The target is a bacterial methyltransferase domain-containing protein.

Target sequence: MSERLRGVVDRLGVLPDDRVLEVGCGQGVAATMVCELLTTGTLTAIDRSVKMVEAATRRNAAHVASGKAEFLIASLEDANLGDRRFDLVFAVRVGLFHRDPGRAHALVRPWLAPGARVLSFFDVPV

Starting binder sequence: VNLAGLDLTAMSPEGIEQAYLENHDKLKKELEAKGATPAEIEKFEDEYDDKFFGLLDEVAEEQAQ

Predicted structure:
């Protein structure tokens, strides 16, 4: 699990000043790895599960305290991220990105900065 | 590990994703034919994803053994 997820994060091409959105953050393991790559950049992560967001927040408590990371209870379908703009959006094992990628991209579009990248991964064990 | 009679441990990554999509589409169409509301469809999609990705965790455990 963690080695595959490290491989996914490495393929994102996270830049130190990226504003990153993670859709479906789960327990926040990928978020930790992304935060390790950020200096001036930030991570915003959402998950519909209260339990997952609580776990992700605990796992990343130092990054939350410093303002590098924030974790929000939301589904992509109902999310309101306001005036935030992201340079990179990624999702791992979020079915909407595979069932209806057009809709998934439309839902994130209001929060994309110019030149933003949107990447999704089904992440099947091999 | 089985989904709809398919052994996921015997399938390629591309085959597994295709099975995810085909089985989801089949079940969603069955619900729509019975008059499911948008809220009922959303609940189904959430539960389907939880179950399917849980099966993938079982595949990973079997491959590690």
């Amino acid at each position: 699990m963690s080695e595959r997820l490290r491989g996914v994060v490495d393929r994102l091409g996270v830049l130190p000043d990226d504003r990153v959105l993670e859709v479906g953050c789960g327990q926040g393991v990928a978020a930790t790895m992304v935060c390790e790559l950020l200096t001036t950049g930030t991570l915003t992560a959402i998950d519909r599960s209260v339990k997952m967001v609580e776990a992700a927040t605990r796992r990343n408590a130092a990054h939350v305290a410093s303002g590098k990371a924030e974790f929000l209870i939301a589904s992509l379908e109902d999310a309101n991220l306001g005036d935030r703009r992201f340079d990179l959006v990624f999702a791992v094992r979020v079915g909407l990105f595979h069932r209806d990628p057009g809709r998934a991209h439309a839902l994130v579009r209001p929060w994309l900065a110019p030149g933003a990248r949107v990447l999704s991964f089904f992440d099947v064990p091999v | 590990v089985n989904l709809a009679g398919l052994d996921l441990t015997a399938m390629s990554p591309e085959g597994i994703e295709q099975a995810y999509l085909e089985n989801h589409d089949k079940l969603k169409k069955e619900l729509e034919a019975k008059g499911a509301t948008p809220a009922e469809i959303e609940k189904f999609e959430d539960e389907y994803d939880d179950k399917f990705f849980g099966l993938l965790d079982e595949v990973a455990e079997e491959q590690a053994q």

Every structure and every verdict on binding here is a computed prediction, not a measurement.

Is the F53H mutant a poorer binder of the target than the starting design?

Result: Yes, it is predicted to be far poorer. In the binder's second helix, F53 rests against the target's R93 and F122. With histidine there, the binder can no longer be placed on the target with confidence. A smaller, more polar ring is probably a poor match for the target's phenyl ring and the hydrocarbon stem of its arginine.

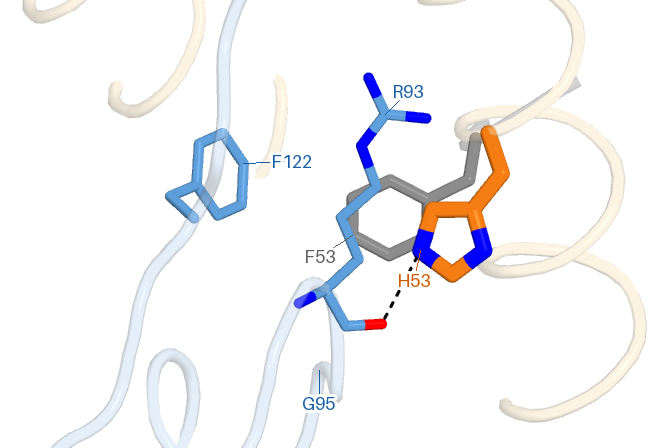
F53H is shown with the old side chain in gray, the new one in orange, and target residues R93, G95 and F122 in blue. Throughout, dashed lines are the polar contacts of just the one model drawn; the text follows the consensus of the predictions, so the two can differ.

Would you keep the H24R/F53I mutant or drop it?

Result: Drop it; predicted binding falls far below that of the start, and no reliable bound arrangement emerges. H24, in the binder's first helix, originally touches and hydrogen-bonds to target R99, which an arginine might repel. Isoleucine keeps position 53 hydrophobic but lacks the flat ring that meets target R93 and F122. Either substitution could be responsible.

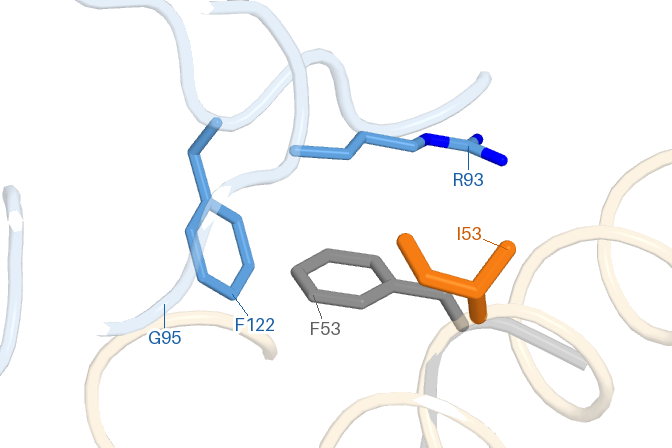
F53I is shown near target R93, G95 and F122, with the mutant laid onto the earlier design's pose.

Does the L21N/H24F mutant outperform the starting design at binding?

Result: No, it is predicted to underperform. In the first helix, binder L21 lies against target H98 and R99, whereas the polar asparagine only grazes them. F24 still contacts R99 but cannot make histidine's hydrogen bond, and binder D49 loses its bond to the backbone of target G95. Thinner packing around R99 is a plausible cause.

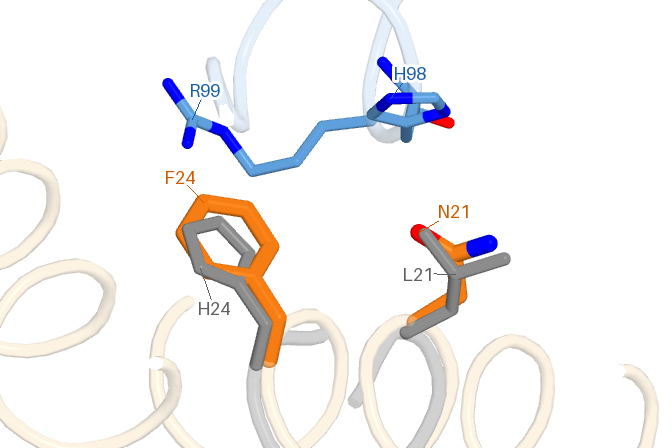
L21N/H24F is shown beside target H98 and R99.

Does D57M/Q63L disrupt the binder's association with the target?

Result: Yes, modelled association is weaker than for the start. Both positions are in the second helix. M57 touches target M1 and R93 but gives up the aspartate's salt bridge to R93, while L63 settles against target P125, which glutamine hardly reaches. Binder L21, D49 and L56 lose contacts with target H98, G95 and R93, respectively. The added nonpolar contact apparently does not repay these losses.

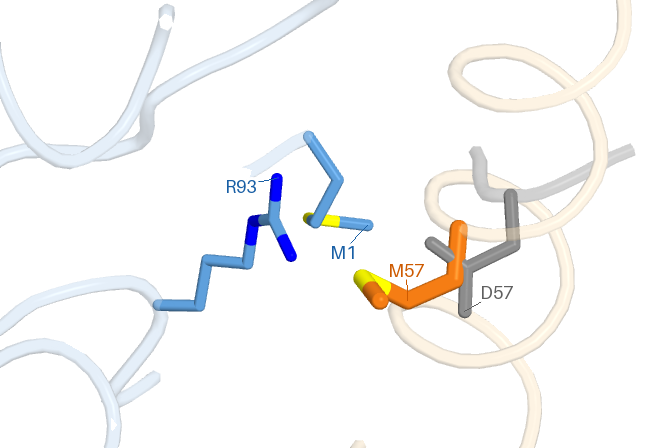
D57M is shown with target M1 and R93.

Is the D49Q mutant a poorer binder than the starting design?

Result: Yes, far poorer in the prediction, which finds no trustworthy placement for it. From the second helix, binder D49 forms a salt bridge with target R99 and a hydrogen bond to the backbone of target G95. Glutamine is neutral and longer, so the site likely depends on aspartate's charge, its short reach, or both.

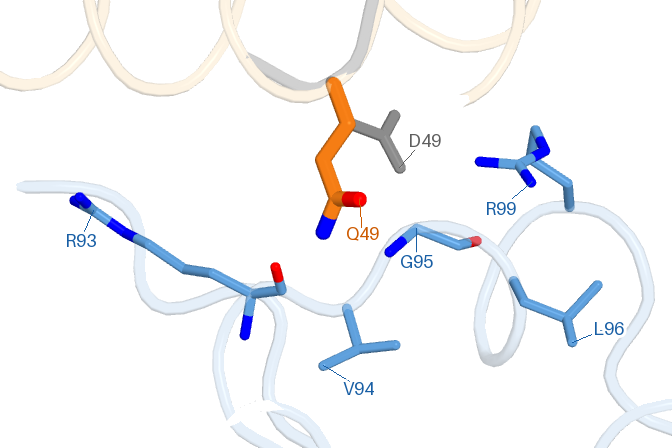
D49Q is shown near target R93, V94, G95, L96 and R99, with the mutant laid onto the earlier design's pose.

Would you keep the Q63K mutant or drop it?

Result: Keep it; predicted binding improves on the start, making this the best design so far. Near the end of the second helix, lysine only brushes target P125 and V126, just as glutamine does, so its own contacts do not explain the gain. Binder V59 now reaches P125, which may mean that this end of the helix sits better against the target's terminal loop.

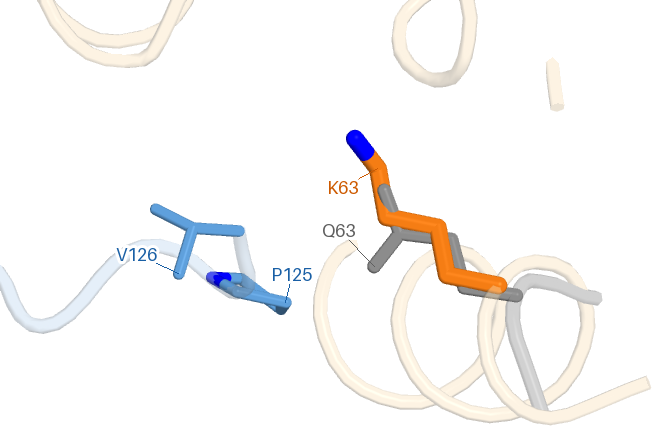
Q63K is shown beside target P125 and V126.

With Q63K carried forward, does the Y20W/E45Y mutant outperform the best design so far?

Result: No, it is expected to underperform by a wide margin. Binder Y20, in the first helix, hydrogen-bonds to target R99 and lies against R99 and F122. Tryptophan reaches target G95 and H98 as well, but loses that bond. In the second helix, Y45 keeps touching R99 without the glutamate's salt bridge. Binder E42 picks up a bridge to R99 but also nears the like-charged target E77. Two bulkier rings seem a poor exchange for the original polar contacts.

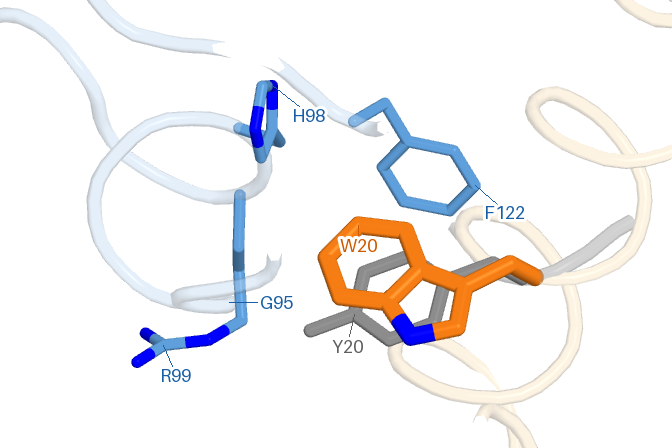
Y20W is shown among target G95, H98, R99 and F122.

Does E17M/A60S disrupt association with the target?

Result: Yes, computed association is much weaker than for the best design so far. In the first helix, M17 spreads over target H98, F122 and V124 but forfeits the glutamate's hydrogen bond to H98. In the second, S60 scarcely meets target P125, against which alanine fits. The missing bond or a hydroxyl beside the nonpolar proline could each be costly, and this pair cannot separate them.

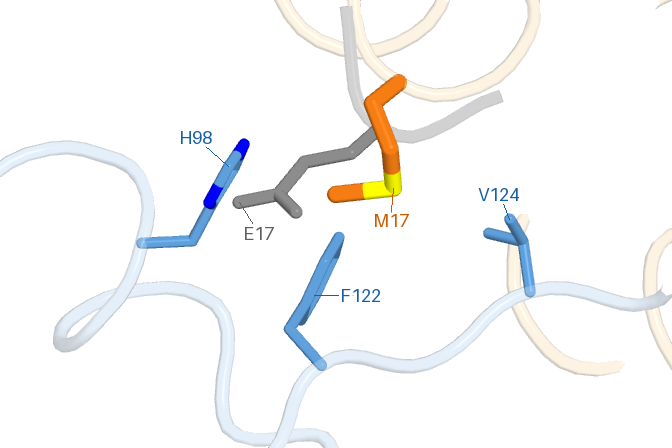
E17M is shown with target H98, F122 and V124.

Is the E17K/D46H mutant a poorer binder than the best design so far?

Result: No, it is predicted to be better, and both substitutions are carried forward. Binder K17 preserves the hydrogen bond to target H98 and the contact with F122, and adds packing against H98. In the second helix, H46 retains the packing and backbone hydrogen bond with target R48, trading the salt bridge to R48 for a hydrogen bond to target E77. Binder E42 also comes against E77, despite their like charges. Both new side chains combine packing with hydrogen bonding, which may help, but neither can be credited alone.

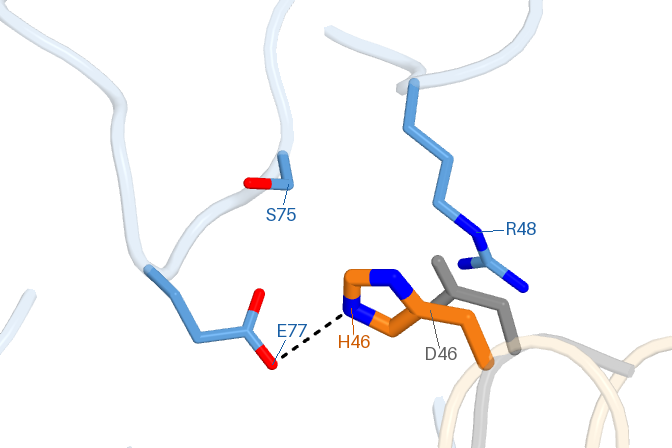
D46H is shown with target R48, S75 and E77.

Would you keep the L21F/H24F mutant or drop it?

Result: Either way; predicted binding hardly shifts, and the best design so far stays as it is. Binder F21 covers target H98 and R99, where leucine in this design meets only R99. F24 touches R99 without a hydrogen bond, and binder K17 loses its hold on H98. Since H24F fares worse alongside L21N, a large hydrophobic residue at 21 may be what matters, although the two backgrounds differ.

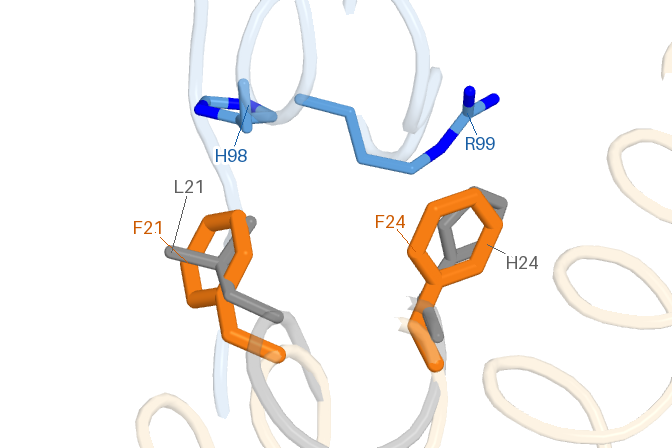
L21F/H24F is shown beside target H98 and R99.

Does the K63L mutant outperform the best design so far at binding?

Result: No, they are predicted to perform alike, and K63 stays. In the current design the lysine rests on target V126, and leucine contacts both V126 and P125. A positive charge therefore seems unnecessary here. The hydrocarbon portion of either side chain may serve equally well against this nonpolar end of the target.

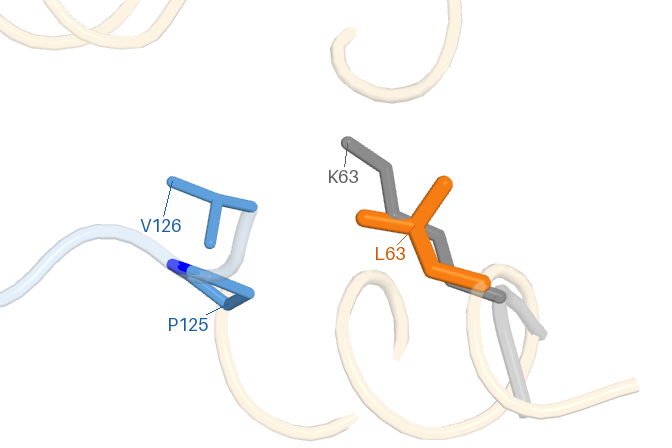
K63L is shown beside target P125 and V126.

Does K17S/F53D disrupt the binder's association with the target?

Result: Yes, modelled association drops far below that of the best design so far. Binder S17 still hydrogen-bonds to target H98 but no longer packs against H98 or F122. D53 gains a salt bridge to target R93 while losing the ring's contact with R93 and F122. Both substitutions strip cover from F122, suggesting that polar links cannot stand in for packing on this patch.

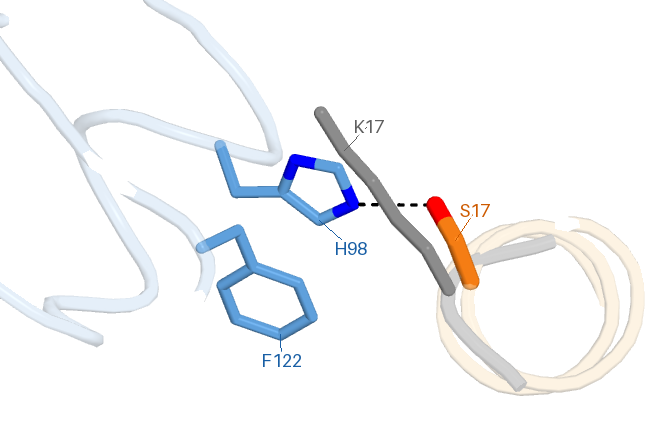
K17S is shown with target H98 and F122.

Is the L21V/F52M mutant a poorer binder than the best design so far?

Result: Yes, it is expected to be poorer. The shorter V21 only skims target H98 and R99, losing leucine's packing against R99. In the second helix, binder F52 leans on target F122, whereas the flexible methionine finds no lasting partner. Each substitution removes a packing contact, and either loss could account for the decline.

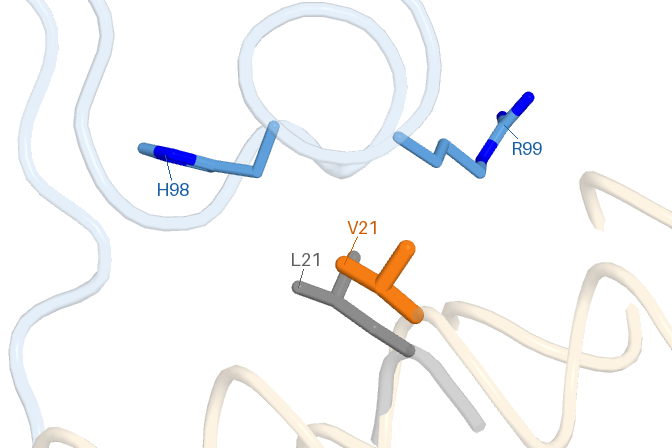
L21V is shown beside target H98 and R99.

Would you keep the E45W mutant or drop it?

Result: Drop it; predicted binding suffers relative to the best design so far. Binder E45 forms a salt bridge with target R99, though it also sits near the negative target E77. Tryptophan removes both charge interactions and stays against R99, while binder L21 loses its contact with that arginine and H24 its hydrogen bond. The bulky ring may disturb the way the binder surrounds R99.

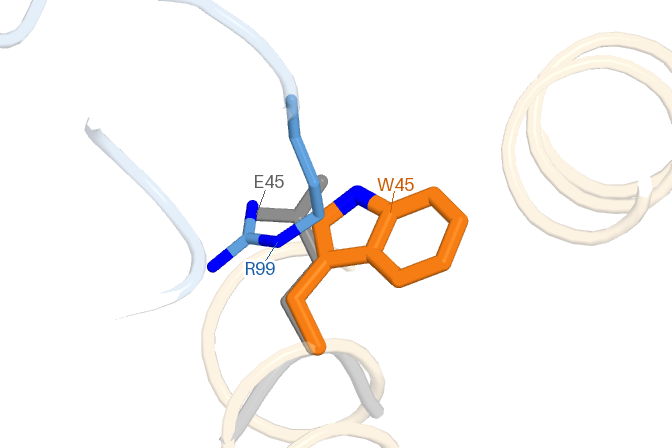
E45W is shown with target R99.

Does the L3F/E45S mutant outperform the best design so far?

Result: Yes, it is predicted to outperform, and both substitutions are kept. Position 3, in a binder loop, has no persistent target contact as either residue. S45 gives up the salt bridge and nearly all contact with target R99, but also ends the like-charge approach to target E77, and binder E42 gains a salt bridge to target R103. Removing that charge without adding bulk may be the benefit, though L3F could contribute. The hydrogen bonds from binder H24 to R99 and from binder D49 to target G95 disappear, so neither looks essential.

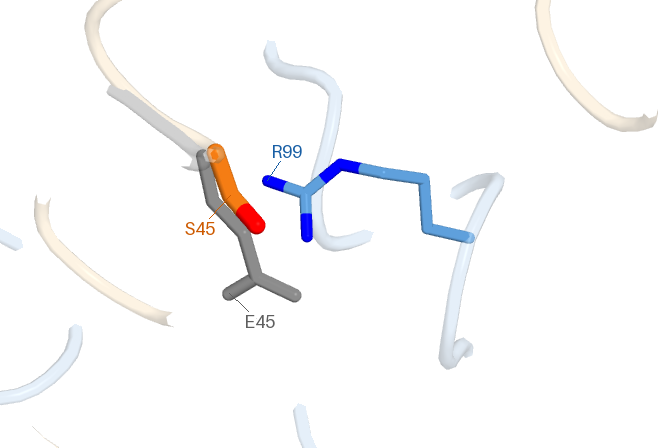
E45S is shown with target R99.

Does Y20E/F53R disrupt association with the target?

Result: Yes, computed association is far weaker than for the best design so far. Binder E20 still touches target R99 and F122, and replaces tyrosine's hydrogen bond to R99 with a salt bridge and a bond to target H98. R53 makes no stable contact, abandoning target R93 and F122. This fits a need for phenylalanine at 53, although losing the ring at 20 may also hurt.

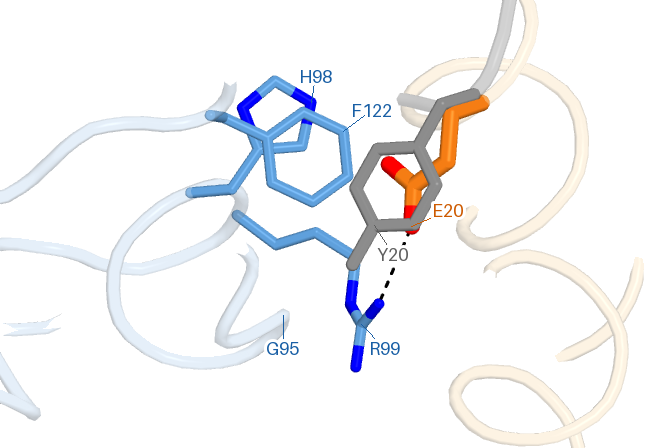
Y20E is shown among target G95, H98, R99 and F122.

Is the Y20R mutant a poorer binder than the best design so far?

Result: Yes, it is predicted to be much poorer. Binder R20 keeps contact with target F122, hydrogen-bonds to H98 and forms a salt bridge with D123. However, it puts a positive charge beside target R99, where tyrosine offers packing and a hydrogen bond. Binder I16 also loses target V124, and K17 loses H98. Repulsion and disturbed neighbours probably outweigh the new bonds.

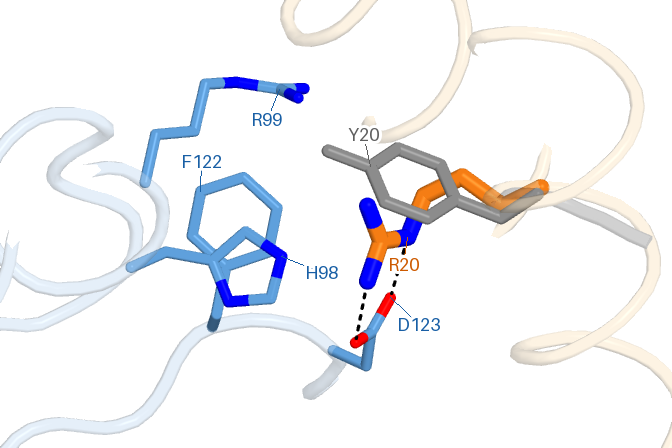
Y20R is shown with target H98, R99, F122 and D123, with the old binder laid onto the new pose.

Would you keep the H24L/D57G mutant or drop it?

Result: Drop it; predicted binding falls steeply from the best design so far. Binder L24 lies against target R99 much as histidine does, but G57 loses the salt bridge to target R93, and glycine tends to loosen a helix. Binder Y20 and L56 also lose packing with target R99 and V124, respectively. Together with D57M/Q63L, this points to a role for the aspartate, though neither mutant isolates it.

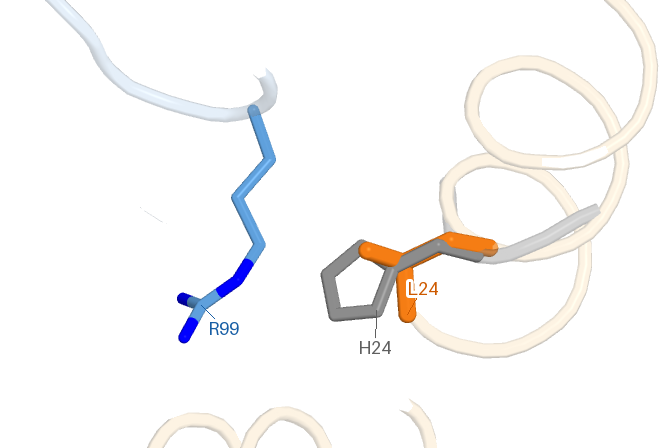
H24L is shown with target R99.

Does the H46D/G54P mutant outperform the best design so far at binding?

Result: No, they are modelled as performing alike, so neither substitution is adopted. Binder D46 regains the salt bridge to target R48 but faces target E77 with a like charge in place of a hydrogen bond, and these effects may cancel. Position 54 has no settled target contact before or after. Proline usually strains a helix, and the contacts do not explain why it is tolerated here.

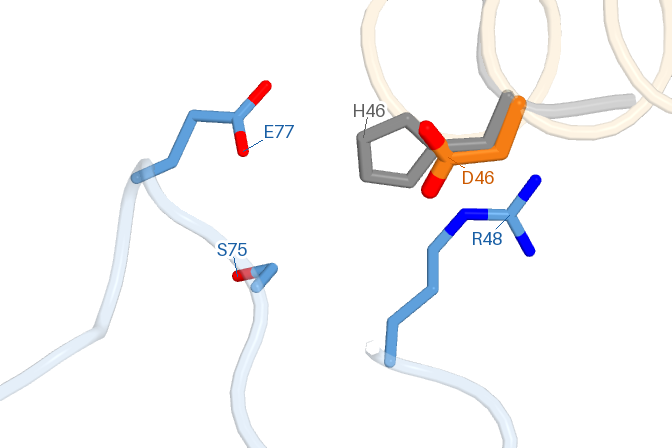
H46D is shown with target R48, S75 and E77.

The best design overall carries L3F/E17K/E45S/D46H/Q63K. Its interface is modelled with confidence, and it is predicted to bind far better than the start.

Final binder sequence: VNFAGLDLTAMSPEGIKQAYLENHDKLKKELEAKGATPAEIEKFSHEYDDKFFGLLDEVAEEKAQ

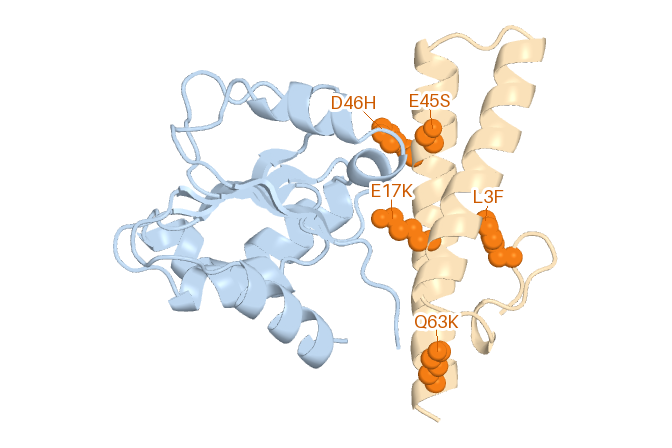
The whole final complex is shown with the target in pale blue, the binder in pale orange, and the side chains that differ from the start as orange spheres.

The predictions favor a binder that covers target F122 with aromatic side chains and meets the nearby arginines with acids. On the binder, that means F53 against target R93 and F122, Y20 against R99 and F122, and probably F52 beside them. D49 pairs with target R99 and, on less direct evidence, D57 is preferred opposite R93.

Around this core, the predictions lean toward a long, hydrogen-bonding side chain at binder position 17, a large hydrophobic one at 21 and a small one at 45, with either histidine or aspartate at 46. These preferences rest mostly on paired substitutions. The target's terminal V124, P125 and V126 are met by the binder's nonpolar P13, I16, L56, V59 and A60, with lysine or leucine at 63.

The predictions disfavor replacing the binder's F53 or D49, putting a positive charge at 20, or placing a bulky ring at 45. A new salt bridge does not rescue any mutant that gives up the aromatic ring at 20 or 53.